User: Which surface of RimI, the ribosomal protein S18 acetylase from Saccharopolyspora, does this 73-residue minibinder cover?

Target sequence: MRSDLVLRPAAGSDASGMAEVWLRSFTAALPTVRRAHTDDEVRSWFAHVVVPHSECWVAEESGELLGLLVLDGPELDQLYLDPPHRGRGLGDQLVDLAKRRRPDGLELWTFQVNEPARRFYERHGFTAVEHTDGHRNEEREPDVRYVWRP

Starting binder: VIVFRFRLGGRTYYLVIDDDDDDDDDDFNFYLFYGRADSDRLEELFRLLREYKEQGATPEELIELVREFVASQ

Predicted structure:
């Protein structure tokens, strides 16, 4: 037996843990990007908006949340891994899950400075279709639109 | 916490009004999680919401502003 890893739908009780994974992961991955919202606003967002109104999944092992996936229609809205658990193929499993949940295609935005995420999505068959100066996103950070079609 | 769901330009948005801070003055915060605006209209709405709050608007008045803004589209 190698792992107790489970990918499962999120419940309302997961919102707090998901927010903490998001906060740690964003900080680790995007140190140069100024966040538009405080930590408490992010926590409220997960509790009151994301989990109640989006299709949410978590990667869990032994009661610990290791990653999260948020889908909103064709949008892959959020995919984050807790920093200590990167390099275990969890991202591959979450994006494969996203493709199974959205067999007609997926779309997402990621910041241009997030080179590891860009390589990850390209490796998974996403194609960059638009680069922006960031004027329309909350962080005002240049981003790139990726599309995946089955 | 008040969560008001609305649609603009074919997308769904959420106005969140957080009143857990019961400091004197009955202060509250609001925020709009949109990730990405699909037009300048959302930026205008956010600016109007800030202006109304600065002028003393209540949470209910902010929600009505959103309703009127959406209806004018």
């Amino acid at each position: 037996m190698r792992s107790d890893l489970v990918l499962r739908p999120a419940a309302g009780s997961d919102a707090s843990g998901m927010a903490e994974v998001w906060l740690r992961s964003f900080t680790a991955a995007l140190p140069t990007v100024r966040r538009a919202h405080t930590d408490d606003e992010v926590r409220s967002w997960f509790a009151h908006v994301v989990v109640p109104h989006s299709e949410c999944w978590v990667a869990e092992e032994s009661g610990e949340l290791l990653g999260l996936l948020v889908l909103d229609g064709p949008e892959l809205d959020q995919l984050y891994l807790d920093p200590p658990h990167r390099g275990r193929g969890l991202g591959d499993q979450l994006v494969d899950l996203a493709k199974r949940r959205r067999p007609d295609g997926l779309e997402l935005w990621t910041f241009q400075v997030n080179e590891p995420a860009r390589r990850f999505y390209e490796r998974h068959g996403f194609t960059a279709v638009e680069h922006t100066d960031g004027h329309r996103n909350e962080e005002r950070e240049p981003d790139v639109r990726y599309v995946w079609r089955p | 916490v008040i969560v008001f769901r609305f649609r603009l330009g074919g997308r769904t948005y959420y106005l969140v009004i957080d009143d857990d801070d019961d400091d004197d003055d009955d202060d509250f915060n609001f925020y709009l999680f949109y990730g990405r605006a699909d037009s300048d209209r959302l930026e205008e709405l956010f600016r109007l919401l800030r202006e109304y709050k600065e002028q003393g608007a209540t949470p209910e008045e902010l929600i009505e502003l959103v309703r009127e803004f959406v209806a004018s589209q």

Expert: It covers a helical face carrying target Glu41, Ser44, Trp45, His48 and Val49, flanked by His37 and His53. It also covers the target loop from Arg136 to Arg140, with Trp109 and Asp143 nearby. All structures and outcomes here come from computation, so every statement about binding is a prediction and none is a measurement.

User: What happens with Y31F and F33V together?

Expert: The mutant ranks higher and becomes the baseline. On the binder's third strand, Tyr31 lies against target Glu41 and hydrogen-bonds to Ser44. Phe31 gives up that bond but rests against Glu41, Ser44 and Trp45. In the following loop, Val33 keeps the old ring's contacts with target His37 and Trp45, though not Glu41. The smaller neighbor may let Phe31 settle against Trp45, but neither change can take the credit alone.

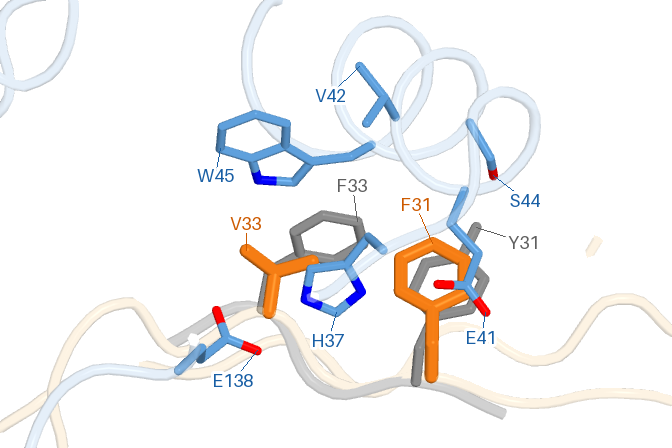
F33V and Y31F near target His37, Glu41, Ser44 and Trp45, with old side chains gray, new ones orange and target residues blue. Here and below, any dashes link polar atoms that lie close in one sampled model; some don't hold up in repeat predictions, and the text doesn't count them.

User: How about F31L, V33L and R36K?

Expert: Predicted affinity decreases sharply, and the binder has no reliable placement. The baseline, which stays, uses Phe31 and Val33 to cover target Trp45, while its loop residue Arg36 lies against target Trp109 and Asn137 and forms a salt bridge with Asp143. Lysine keeps the charge but lacks arginine's flat guanidinium group, and leucine reshapes both hydrophobic positions. Any of these could matter.

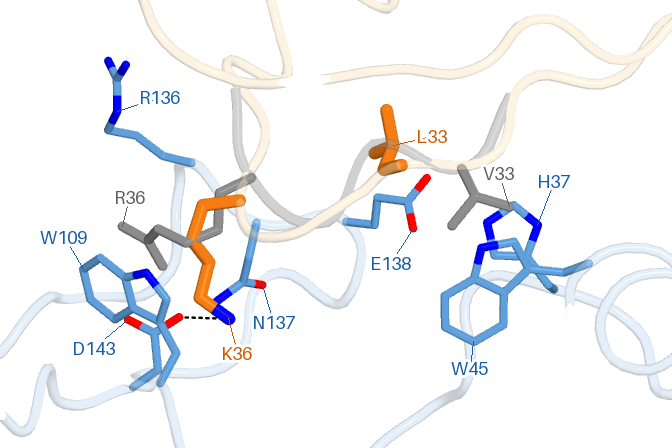
R36K and V33L near target His37, Trp45, Trp109 and Asp143.

User: What does Y34F do alone?

Expert: It is predicted to diminish binding, so Tyr34 stays. Both rings touch target Glu138 from the binder's loop, but the mutant loses a backbone hydrogen bond with that residue. Removing the hydroxyl may shift the loop, although the contacts do not show how.

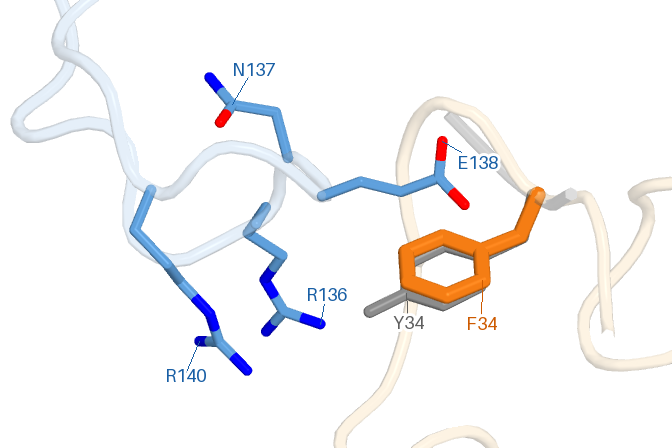
Y34F beside target residues Arg136, Asn137, Glu138 and Arg140.

User: And D18E, A37G and S39V?

Expert: Together they are predicted to boost binding, and all three enter the baseline. On the binder's second strand, Glu18 reaches target Ser44 with a hydrogen bond, where the shorter aspartate has no lasting contact. Gly37 keeps alanine's backbone bond to target Arg136. In the binder's first helix, Val39 trades serine's backbone bond with Arg136 for contact with target Arg136, Asn137 and Arg140.

Binder Asp40 also gains a salt bridge to Arg140, while Tyr34 loses its backbone bond to Glu138. Closer fitting against this target loop plausibly helps, but the individual contributions are unknown.

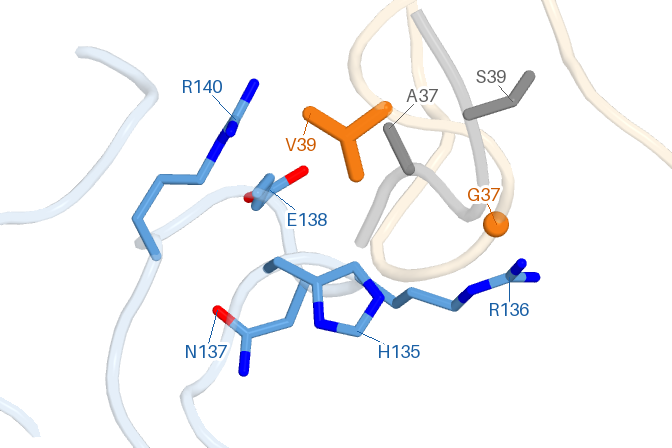
S39V and A37G near target Arg136, Asn137 and Arg140, with the old binder laid onto the new pose.

User: What about L32M?

Expert: This ranks higher, and Met32 is carried forward. Leucine and methionine make the same backbone hydrogen bond from the third strand to target His37. Nearby, binder Val33 now touches His37 in place of Val49, Phe31 leaves His37, and Tyr34 regains its backbone bond to target Glu138. With no new contact from the side chain itself, the benefit is probably indirect, perhaps a reseating of strand and loop.

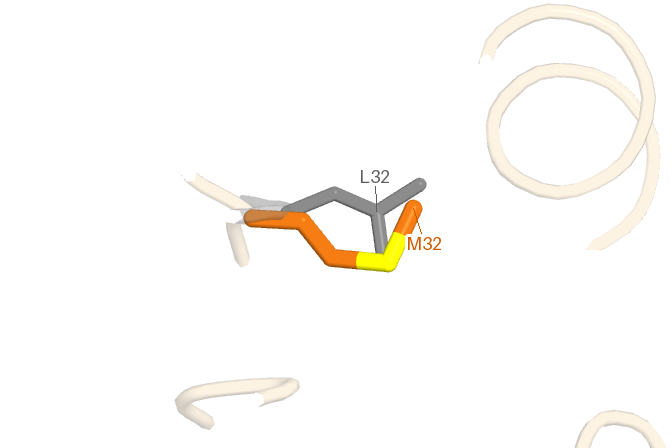
L32M, with no target residue close enough to be drawn.

User: How do V33F and V39S fare?

Expert: Predicted affinity decreases, and the baseline holds. Phe33 retains target His37 and Trp45 and adds Val42. Ser39 hydrogen-bonds to the backbone of target His135 and Arg136, but loses valine's contacts with Asn137, Glu138 and Arg140. Binder Arg36 also ends up near the like charge of Arg136. The lost packing may outweigh the new bonds, though the larger ring could contribute too.

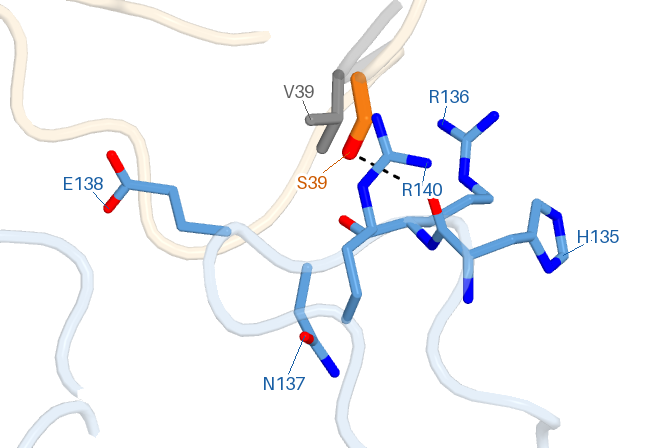
V39S beside the target loop from His135 to Arg140.

User: What comes of V1Y, Y14I and Y34W?

Expert: They are predicted to be severely damaging and are not kept. At the binder's tip, Tyr1 meets target His48 as valine does, and Trp34 preserves the contacts with target Glu138. On the second strand, Ile14 still touches target Val49 but loses tyrosine's contact with His53. Binder Met32 and Val33 both let go of target His37, suggesting a wider shift that cannot be assigned to one change.

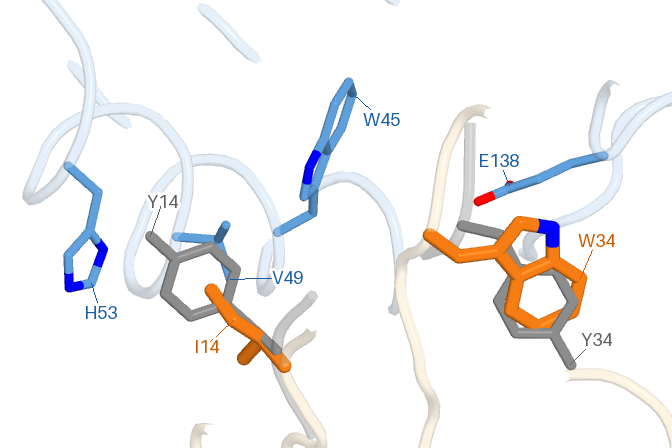
Y14I and Y34W with target Trp45, Val49, His53 and Glu138.

User: What is the effect of D20N?

Expert: It is predicted to be tolerated, with no real gain, so Asp20 remains. Neither residue makes a lasting target contact from this binder loop, which probably explains why removing the charge matters so little.

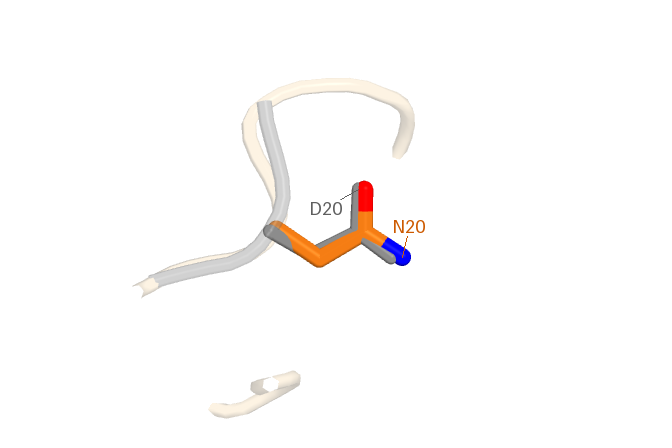
D20N, with no target residue near enough to show.

User: And D40G with E43I?

Expert: The pair ranks far lower, leaving the baseline in place. Both acids sit in the binder's first helix and form salt bridges with target Arg140. Gly40 makes no lasting contact, and Ile43 only grazes Arg140. Binder Val39 also loses Arg140, and Phe31 loses target Trp45. The arginine seems to need an acidic partner, although glycine may also loosen the helix.

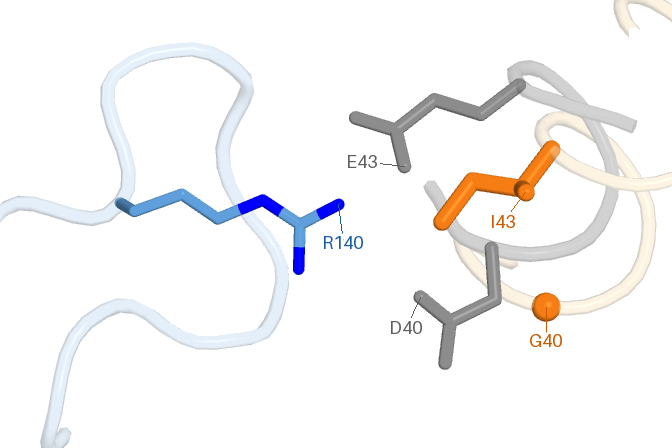
E43I and D40G beside target Arg140.

User: What does R11K do?

Expert: Predicted affinity is essentially unchanged, and Arg11 stays. This position on the binder's second strand has no persistent target contact with either side chain, and the change preserves its positive charge.

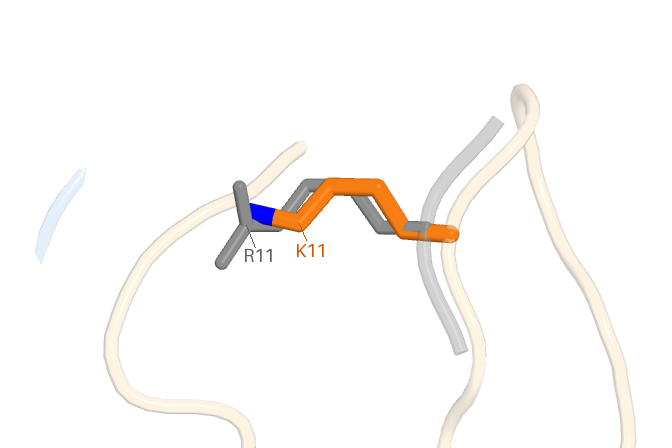
R11K, with no target residue within drawing range.

User: How about F31V, V33S and V39T?

Expert: This combination is predicted to diminish binding greatly and is dropped. Val31 keeps only target Glu41, and Ser33 merely brushes Val49 and Glu138, so neither covers Trp45. Thr39 stays against the target loop, hydrogen-bonding to Arg140 and the His135 backbone. Despite new contacts with target His48, backbone bonds from binder Met32, Tyr34 and Gly35 disappear. Stripping the hydrophobic cover from Trp45 is a likely cause.

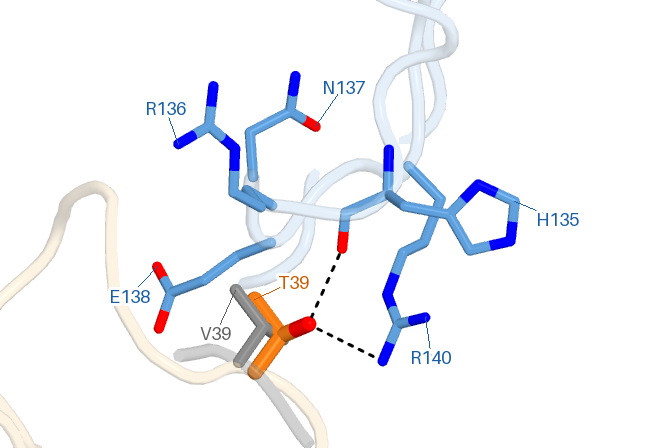
V39T near target His135, Arg136, Asn137 and Arg140.

User: What happens with F31Y and R36E?

Expert: The mutant ranks lower and is set aside. Tyr31 keeps the ring's contacts and adds hydrogen bonds to target Ser44 and the Trp45 backbone. Glu36 still touches target Trp109 and Asn137, and adds Arg136, but puts a negative charge beside Asp143 where arginine forms a salt bridge. That repulsion is the likelier culprit, though the changes are not separated.

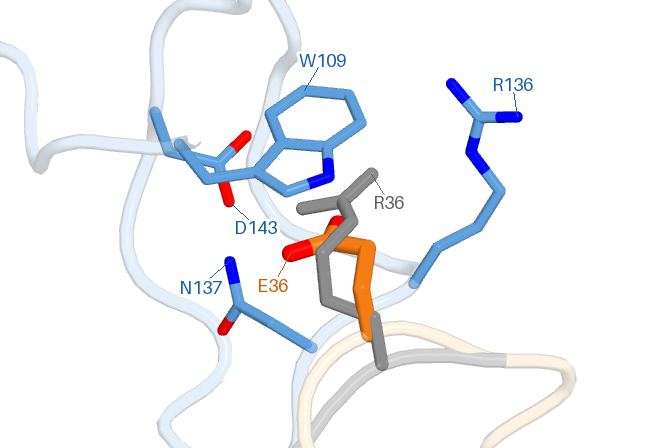
R36E with target Trp109, Arg136, Asn137 and Asp143.

User: And V1P, V33G and V39D?

Expert: Predicted affinity decreases steeply, with no dependable model of the complex, so the valines stay. In the baseline, Val1 touches target His48, Val33 meets His37 and Trp45, and Val39 nestles into the Arg136 loop. Proline constrains the binder's tip, glycine removes a side chain, and aspartate brings a charge near target Glu138. Which matters most is unclear.

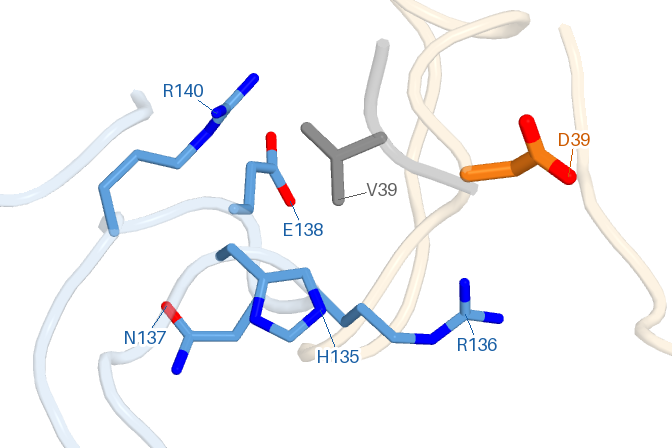
V39D near target Arg136, Glu138 and Arg140, with the mutant laid onto the baseline's pose.

User: What about Y14F, Y34W and D38E?

Expert: These are predicted to be damaging, and none is adopted. Phe14 retains target Val49 and His53, and Trp34 retains Glu138. In the binder's loop, Glu38 even forms a salt bridge with target Arg136, which aspartate hardly reaches. The contacts do not explain the decline. Trp34 appears in an earlier lower-ranking mutant too, which makes it suspect without proving anything.

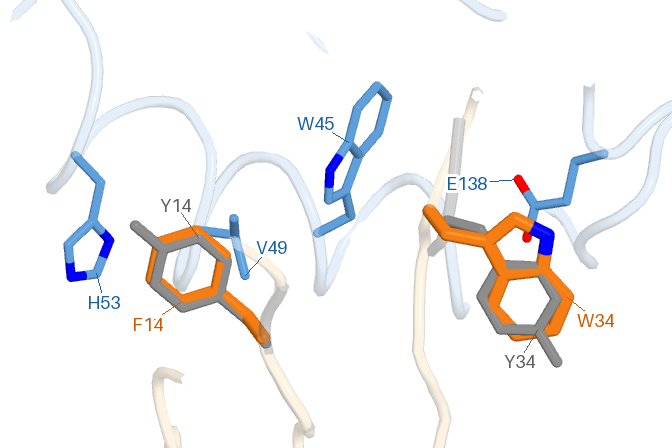
Y14F and Y34W near target Trp45, Val49, His53 and Glu138.

User: How do V16W and V39R turn out?

Expert: They rank much lower, and the binder's position becomes uncertain, so the baseline stands. On its second strand, Val16 only skims target Ser44 and Val49, and tryptophan may be too bulky there. Arg39 would put a long, positive side chain near target Arg136 and Arg140. Crowding and repulsion are both plausible.

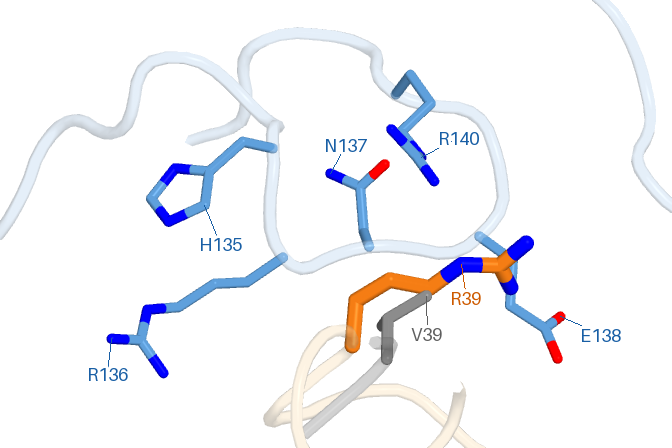
V39R beside target Arg136, Asn137, Glu138 and Arg140.

User: What of R36L and D40R?

Expert: A large decrease in predicted affinity keeps them out of the baseline. Leu36 holds on to target Trp109 but loses Asn137 and the Asp143 salt bridge. Arg40 finds no lasting partner, whereas aspartate pairs with target Arg140. Backbone bonds from binder Met32 to target His37 and from binder Gly35 to target Glu138 also vanish. Charge pairing probably helps hold the binder in register.

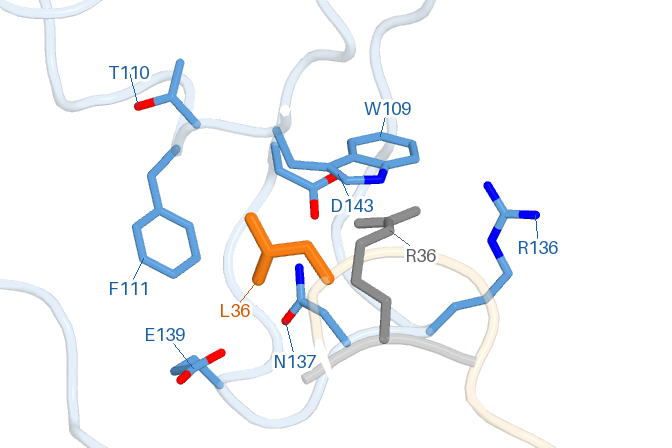
R36L near target Trp109, Arg136, Asn137 and Asp143.

User: What does V39T do by itself?

Expert: It is predicted to be tolerated, ranking about level, so Val39 stays. Threonine has valine's branched shape and keeps target Arg136 and Asn137. It gives up Glu138 and Arg140 but hydrogen-bonds to the His135 backbone, apparently an even trade. This suggests that the decline with F31V, V33S and V39T stems mainly from binder positions 31 and 33.

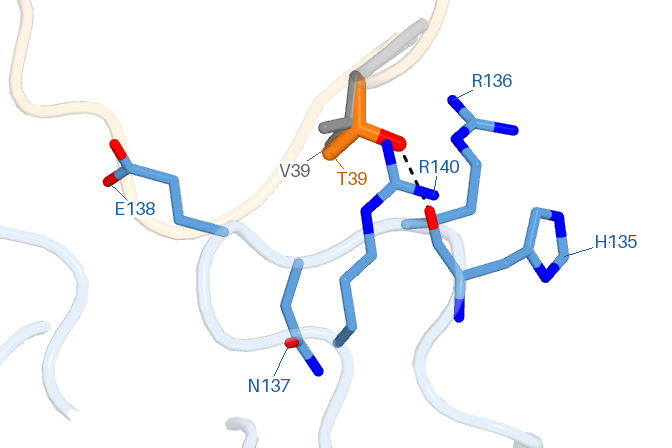
V39T beside target His135, Arg136, Asn137, Glu138 and Arg140.

User: Which design is best overall?

Expert: The baseline carrying D18E, Y31F, L32M, F33V, A37G and S39V. It ranks far higher than the start, and its interface is confidently predicted.

Final binder: VIVFRFRLGGRTYYLVIEDDDDDDDDDFNFFMVYGRGDVDRLEELFRLLREYKEQGATPEELIELVREFVASQ

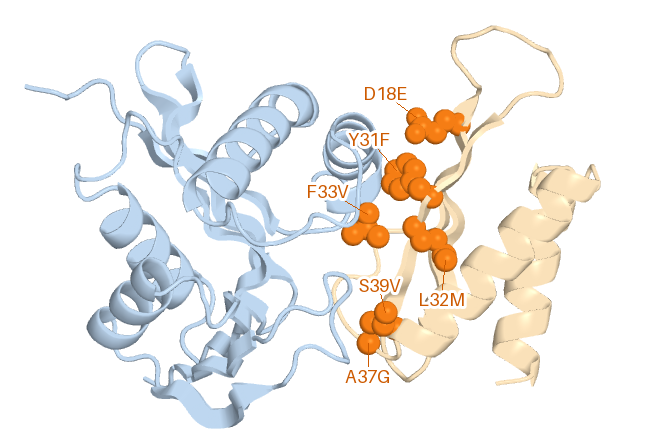
The whole final complex, with the target pale blue, the binder pale orange and side chains that differ from the start as orange spheres.

User: What does this target want from a binder?

Expert: On the helical face, the predictions favor hydrophobic cover for target Trp45, from an aromatic ring at binder position 31 and a compact valine at 33, with methionine between them. Binder Val1, Tyr14 and Glu18 extend the interface to target His48, His53 and Ser44, though their separate worth is unknown.

Along the target loop, the predictions favor binder Tyr34, backbone hydrogen bonds from Gly35 and Gly37, and a small branched residue, valine or threonine, at 39. They also favor matched charges, with binder Arg36 facing target Asp143 and binder Asp40 and Glu43 facing target Arg140.

They disfavor phenylalanine at binder position 34 and, on the evidence of combined changes, tryptophan at 34, charge at 39, shrinking 31 and 33 together, and removing or reversing the paired charges.